The starting design is a 63-residue minibinder that lays two helices and their connecting loop across a helical face of its target, a MafI family immunity protein from Paraburkholderia.

Target sequence: MTPAESDTLYAVRHCFVTFRRNTDLVGRDEELIGYLLEGIDAVLGGCEEGVPLDVLLYMLRWGARDTKLLELVEIQIRLLEDLGVLPASDPEEP

Starting design: SHKGIALRFIVLLKRLFKEYRTEEIFNLYYDSAKDFVEENIKDKKEAKELLKEFEKIIEERLN

Predicted structure:
Amino acid sequence: MTPAESDTLYAVRHCFVTFRRNTDLVGRDEELIGYLLEGIDAVLGGCEEGVPLDVLLYMLRWGARDTKLLELVEIQIRLLEDLGVLPASDPEEP
Amino acid sequence: SHKGIALRFIVLLKRLFKEYRTEEIFNLYYDSAKDFVEENIKDKKEAKELLKEFEKIIEERLN
Repeated sequence: MTPAESDTLYAVRHCFVTFRRNTDLVGRDEELIGYLLEGIDAVLGGCEEGVPLDVLLYMLRWGARDTKLLELVEIQIRLLEDLGVLPASDPEEP
Repeated sequence: SHKGIALRFIVLLKRLFKEYRTEEIFNLYYDSAKDFVEENIKDKKEAKELLKEFEKIIEERLN
């Protein structure tokens, strides 16, 4: 991962931290964002045997689909894809 | 680096402003960028200049 990609991911991580700080997340949503932050830290630390970043973001999207967090996660995925940090989610088959 | 991360915030803010126009998400990124600079950019002059760059993005939207 290039330095530019790493800096971009860190900025995205900081937005999730700010969102968690500013929003009263409870129960499942708080656990999910905690797992996401741990996963992002593993990616930033070079641990490629962990869960891939796109998988973590899509898991959070599924778990947060009825909250303000969903909109944040969807925008983050699009930004990261547009900036080249994530590969485009496009299965070749079927 | 902390300065590199702050510059990526500028890129993110510009992209959000241009393509998504979601005021709530933009404000979250803006607040996050400010907090990051205040916590991590210890040179107060540099921090102030970065915060002004963030505010310029908002001002350009109003024009």

The binder's first helix runs from target Asp7 and Tyr10 toward Leu79 and Leu83, and the loop passes target Ile75 and Arg78. The second helix returns over target Leu72, Thr18, Cys15 and His14. All structures here are predicted, and every binding outcome is computed from them, not measured. Each candidate is made from the best design so far and compared with it.

The first candidate is S32N+F36M+E39D. Binder Ser32 hydrogen-bonds to target His14, Thr18 and the Cys15 backbone, Phe36 rests on target Tyr10 and His14, and Glu39 pairs with target Arg21. Here the mutations sharply lower predicted binding. No reliable complex emerges, perhaps because asparagine cannot reproduce the serine's close hydrogen bonds.

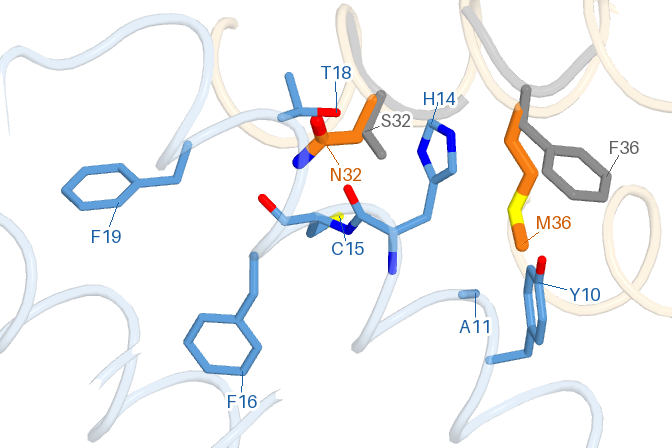
S32N and F36M near target Tyr10, His14, Cys15 and Thr18, with old side chains gray, new ones orange and target residues blue. Throughout, dashed lines are the polar contacts of just the one model drawn; a bond that most other predictions lack is treated as absent in the text.

In R15K+S32P+F36M, the same serine and phenylalanine change along with binder Arg15, which touches target Leu79 and forms a salt bridge with Asp82. As for this set, the design is expected to end up binding far worse. Its placement becomes uncertain. Proline lacks a hydroxyl and tends to disrupt helices, making it a plausible contributor.

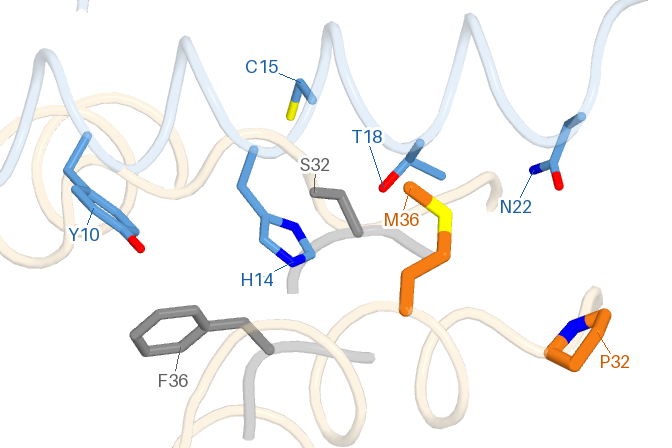
S32P and F36M beside target Tyr10, His14 and Thr18.

R8Y+R15K+L16W pairs that Arg15 mutation with changes to binder Arg8, which meets target Asp7 and hydrogen-bonds to Thr8, and Leu16, which touches target Leu79. The computed verdict is strongly destabilizing for binding. The binder has no dependable position, possibly because the added rings crowd the interface.

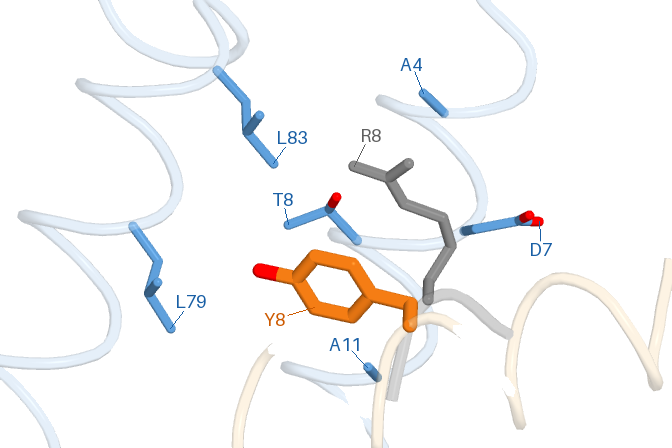
R8Y with target Ala4, Asp7, Thr8 and Ala11.

L16A+Y29Q+S32T alters binder Leu16 at target Leu79, Ser32 at target His14, and Tyr29, which lies against target Cys15 and Leu79 and hydrogen-bonds to Gln76. By the model's reckoning, this candidate is a much weaker binder than the best design so far. New contacts cannot be assigned, but losing the ring and adding a branch at position 32 could both spoil the fit around target Cys15.

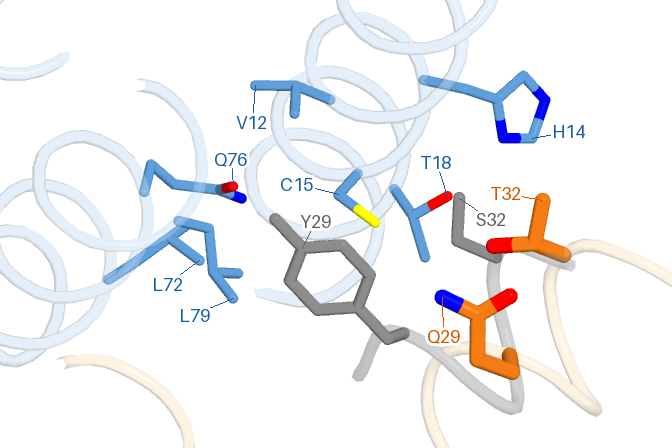
Y29Q and S32T among target His14, Cys15, Gln76 and Leu79.

Next comes G4S+Y20L+L28F. Binder Gly4 grazes target Asp7, Tyr20 covers target Ile75 and Arg78, and Leu28 nestles among target Thr18, Phe19 and Leu72. Here the mutations greatly reduce modelled binding. No clear arrangement is found, and a rigid phenyl ring may be the wrong shape for the leucine's site.

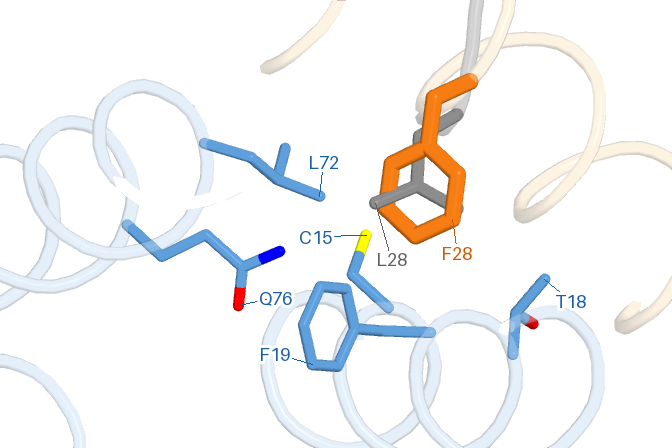
L28F facing target Thr18, Phe19 and Leu72.

I25A+L28W+S32Y changes binder Ile25, which contacts target Glu71, Leu72 and Ile75, together with Leu28 and Ser32, both next to target Thr18. With these mutations, the design ends up binding far worse in the prediction. The complex is poorly defined. Bulky aromatics could lift the second helix away, while alanine offers less hydrophobic surface.

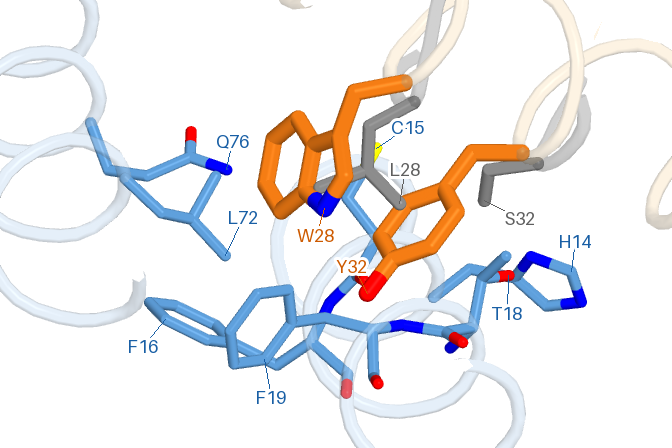
S32Y and L28W near target His14, Cys15, Thr18 and Phe19.

In R15N+K18E+A33F, binder Arg15 is the residue that meets target Leu79 and Asp82, while Lys18 and Ala33 have no lasting contact with the target. The predicted verdict is strongly stabilizing for binding, and all three mutations carry forward in the best design so far.

Binder Asn15 only brushes target Leu79 and Leu83, and Glu18 and Phe33 still make no steady contact. Binder Phe17, however, now settles on target Arg78 and Asp82. Meanwhile Leu16 leaves target Leu79, Ile25 leaves target Leu72, and Tyr29 loses its packing against target Gln76 but keeps the hydrogen bond. The new side chains' contacts do not explain the gain. A better-seated loop might, though no single mutation can be credited.

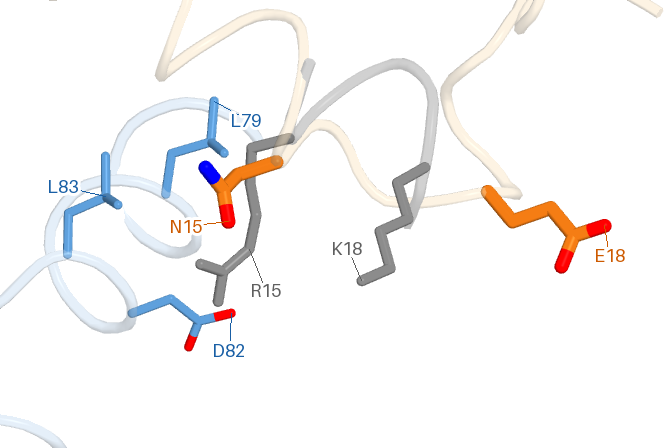
R15N and K18E with target Leu79, Asp82 and Leu83.

F9L+F17W+L28M replaces binder Phe9 on target Ala11 and His14, Phe17 on target Arg78, Leu79 and Asp82, and Leu28 beside target Phe19. The model makes this a far weaker binder than the best design so far. It finds no trustworthy placement even though all three residues stay hydrophobic, which suggests that shape matters.

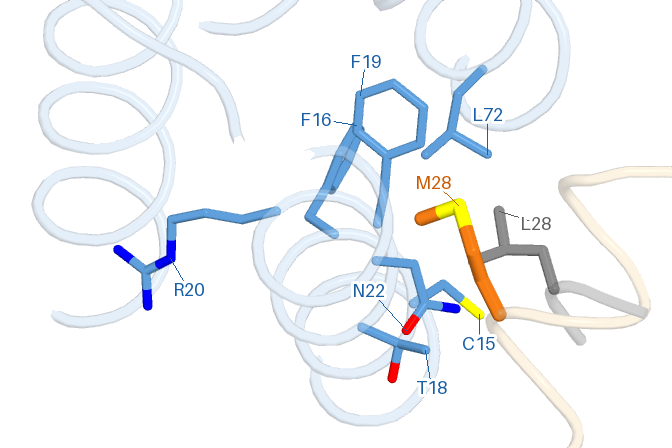
L28M beside target Thr18, Phe19 and Leu72.

With S1K+V11A+F36L, the changes fall on binder Ser1, which skims target Asp7, Val11, which meets target Leu83, and Phe36, which leans on target Tyr10. Here the mutations cut predicted binding steeply. The interface is unresolved, and the smaller side chains at 11 and 36 may leave both ends underpacked.

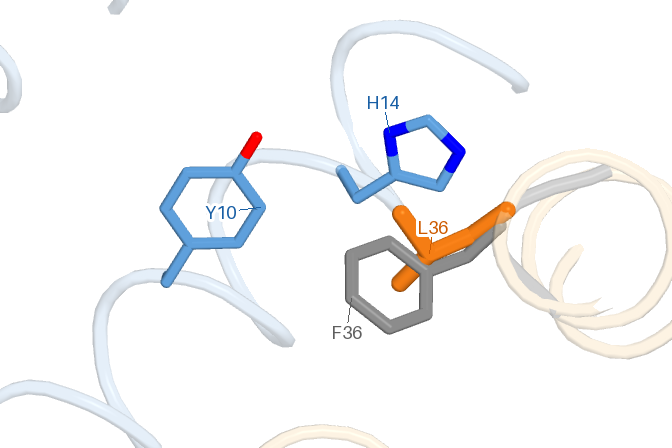
F36L next to target Tyr10 and His14.

I5W+E19Y+L28V involves binder Ile5, lying on target Asp7, Tyr10 and Ala11, Glu19, now in a salt bridge with target Arg78, and Leu28 at target Phe19. As for this trio, the design is computed to bind much worse. No firm pose remains, and crowding by tryptophan, the lost charge pair or the shorter valine could each contribute.

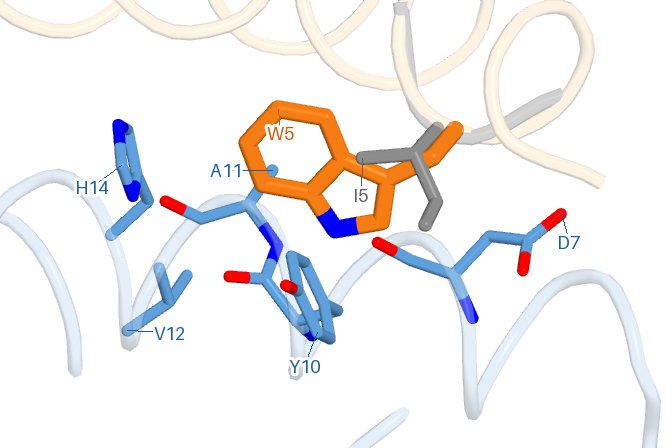
I5W against target Asp7, Tyr10 and Ala11.

F9N+Y20L+F36L exchanges three binder aromatics: Phe9 at target Ala11 and His14, Tyr20 now at target Glu71 and Ile75, and Phe36 at target Tyr10. The modelled verdict is heavily destabilizing for binding. The binder cannot be placed reliably, plausibly because the replacements cover less surface than the rings.

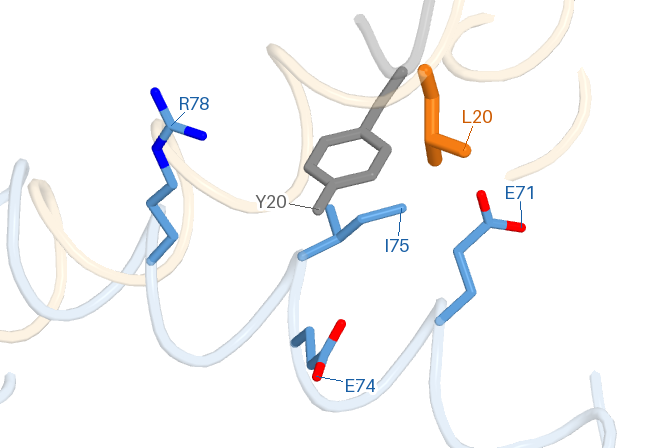
Y20L with target Glu71, Glu74, Ile75 and Arg78.

R8E+L12F+F17Y changes binder Arg8 by target Asp7 and Thr8, Leu12 among target Ala11, Val12 and Leu79, and Phe17 over target Arg78 and Asp82. By the model's estimate, it binds far more weakly than the best design so far. With no settled complex, repulsion between binder Glu8 and target Asp7 is only a guess, as is crowding at position 12.

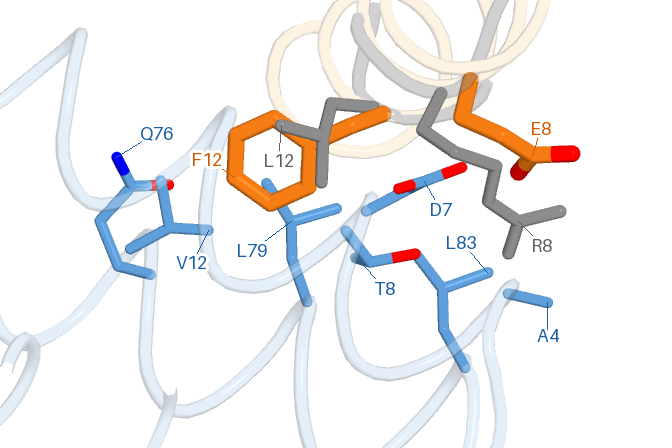
L12F and R8E near target Asp7, Thr8, Val12 and Leu79.

In R8Y+E19D+L28V, the binder's original arginine hydrogen-bonds to target Thr8, its glutamate pairs with target Arg78, and its leucine reaches target Phe19 and Leu72. Here the mutations lower expected binding by a wide margin. The new contacts are uncertain. Tyrosine removes a positive charge near target Asp7, and aspartate and valine may fall short of their partners.

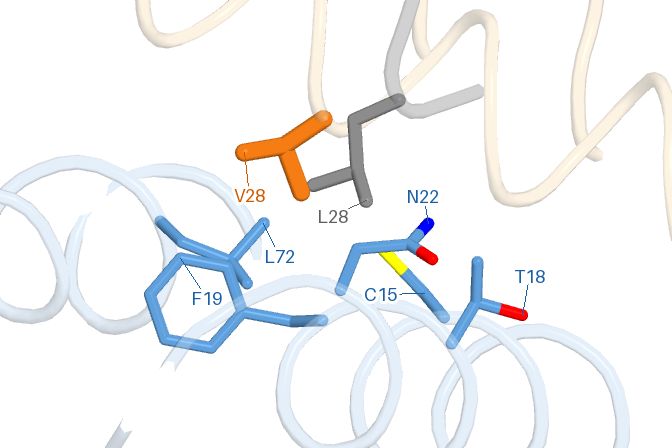
L28V among target Cys15, Thr18, Phe19 and Leu72.

S1V+Y29S+F36Y affects binder Ser1, in slight contact with target Asp7, Tyr29, spanning target Cys15 and Gln76, and Phe36 on target Tyr10. With this combination, the design ends up a much poorer predicted binder. It lacks a convincing pose, and serine is probably too short to span the gap that Tyr29 fills.

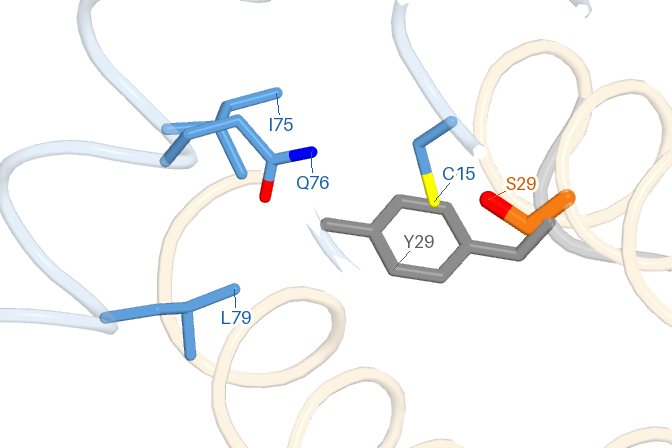
Y29S facing target Cys15, Ile75, Gln76 and Leu79.

V11T+E19Q+S32L replaces binder Val11 at target Leu83, Glu19 at target Arg78, and Ser32, hydrogen-bonded to target Thr18 and the backbone of His14 and Cys15. The verdict from the prediction is severely destabilizing for binding. No definite interface appears. Leucine's side chain cannot make the serine's bonds, and a more polar position 11 and uncharged position 19 may add to the cost.

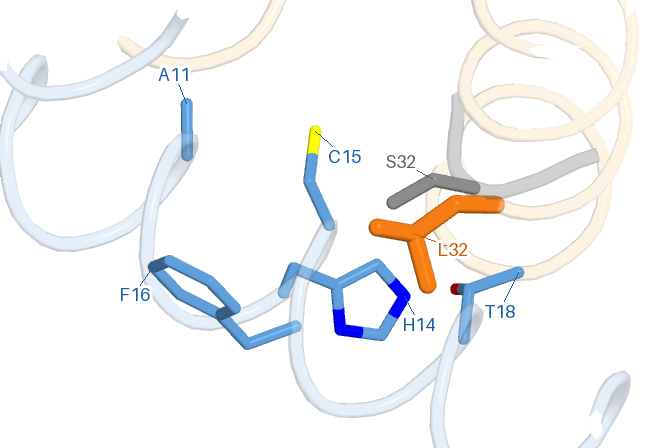
S32L beside target His14, Cys15 and Thr18.

E19R+Y20R+L28V changes binder Glu19, the partner of target Arg78, Tyr20 on target Glu71 and Ile75, and Leu28 by target Phe19. By the model's reckoning, it is a far weaker binder than the best design so far. Its position is doubtful, perhaps in part because the loop's new arginines repel target Arg78.

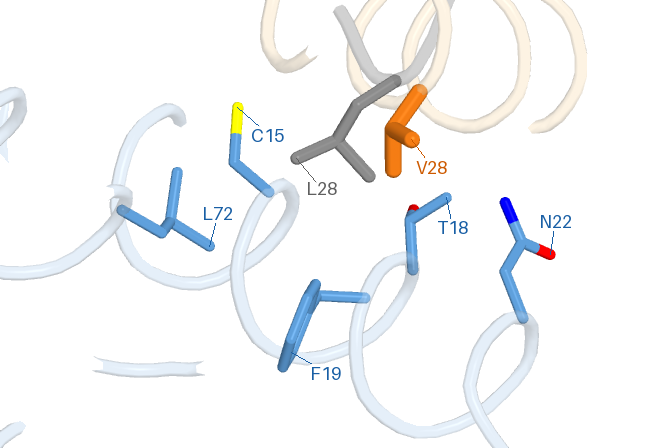
L28V with target Thr18, Phe19, Asn22 and Leu72.

V11I+F17P+F26L alters binder Val11 at target Leu83, Phe17 across target Arg78, Leu79 and Asp82, and Phe26, which has no regular target contact. Here the mutations raise predicted binding, and all three join the best design so far.

Binder Ile11 stays on target Leu83, Pro17 retains only target Arg78, and Leu26 remains without a steady partner. Farther away, target His14 regains a hydrogen bond from binder Ser32 and packing from binder Phe36. Isoleucine may fill its site better and proline may stiffen the loop, but their effects cannot be separated from that of F26L.

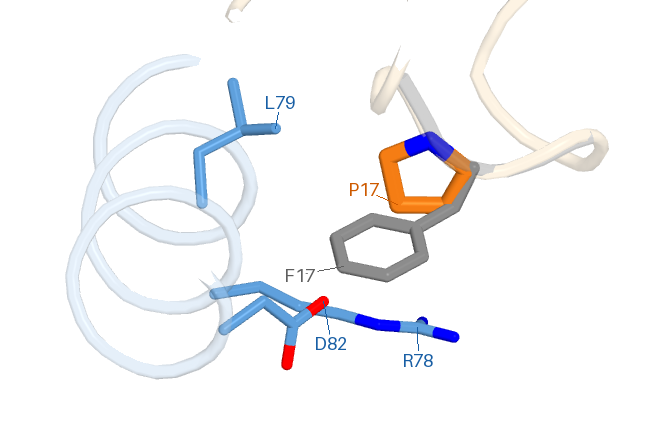
F17P near target Arg78, Leu79 and Asp82.

P17V+Y20H+L28V changes binder Pro17 on target Arg78, Tyr20 on target Glu71 and Ile75, and Leu28 among target Thr18, Phe19 and Leu72. As for these mutations, the design is predicted to end up binding far worse. No secure placement results, which could reflect a looser loop together with thinner packing at 20 and 28.

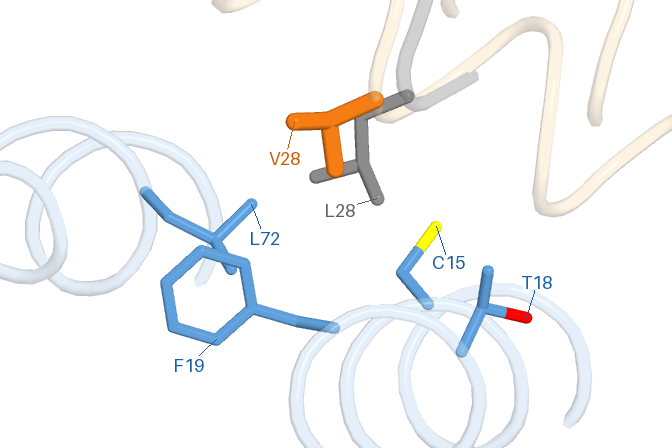
L28V next to target Cys15, Thr18, Phe19 and Leu72.

F9W+I25T+F36R replaces binder Phe9 on target Ala11, His14 and Cys15, Ile25 on target Ile75, and Phe36 on target Tyr10 and His14. The computed verdict is strongly destabilizing for binding. The bound arrangement is unclear. Tryptophan may be too large, while threonine and arginine bring polar groups to sites held by hydrophobic side chains.

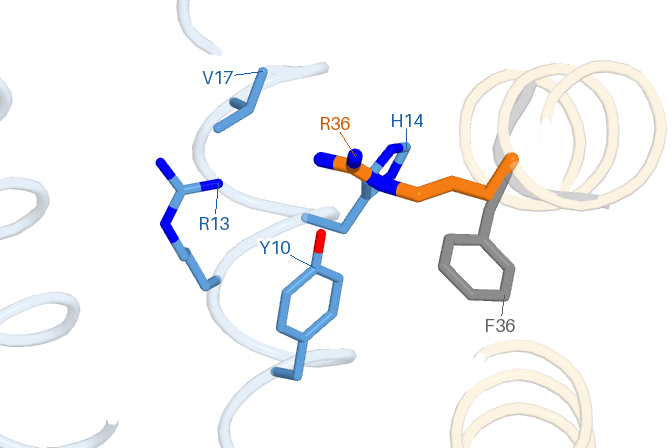
F36R beside target Tyr10, Arg13, His14 and Val17.

The best design overall carries V11I+R15N+F17P+K18E+F26L+A33F. It is predicted to bind far better than the start, and its interface is modelled with confidence.

Final design: SHKGIALRFIILLKNLPEEYRTEEILNLYYDSFKDFVEENIKDKKEAKELLKEFEKIIEERLN

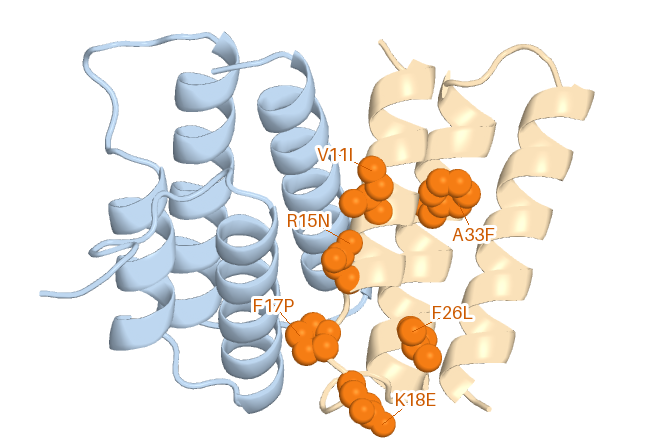
The whole final complex, with the target pale blue, the binder pale orange and the side chains that differ from the start as orange spheres.

The predictions favor a binder with closely fitted hydrophobic side chains around a small polar residue, although mutations always come in threes, so each positional preference is an inference. Serine suits binder position 32, where it hydrogen-bonds to target His14, Cys15 and Thr18, and leucine suits position 28, against target Thr18, Phe19 and Leu72. Every candidate that replaces either is predicted to bind far worse. Binder Phe9 and Phe36 flank target His14, Tyr29 reaches target Gln76, and Tyr20 covers target Ile75. Medium aliphatic side chains at binder positions 5, 11, 12 and 25 complete the packing.

Around the rim, the favored design matches charges, with binder Arg8 near target Asp7, and binder Glu19, Glu24 and Asp35 paired with target Arg78, Lys68 and Arg21 respectively. The starting salt bridge to target Asp82 is dispensable. The combinations that improve predicted binding change the end of the first helix, the loop and positions without steady target contact. The predictions argue against enlarging binder Ser32, reshaping Leu28, swapping out the aromatics at 9, 20, 29 and 36, or removing or reversing the charges at 8 and 19.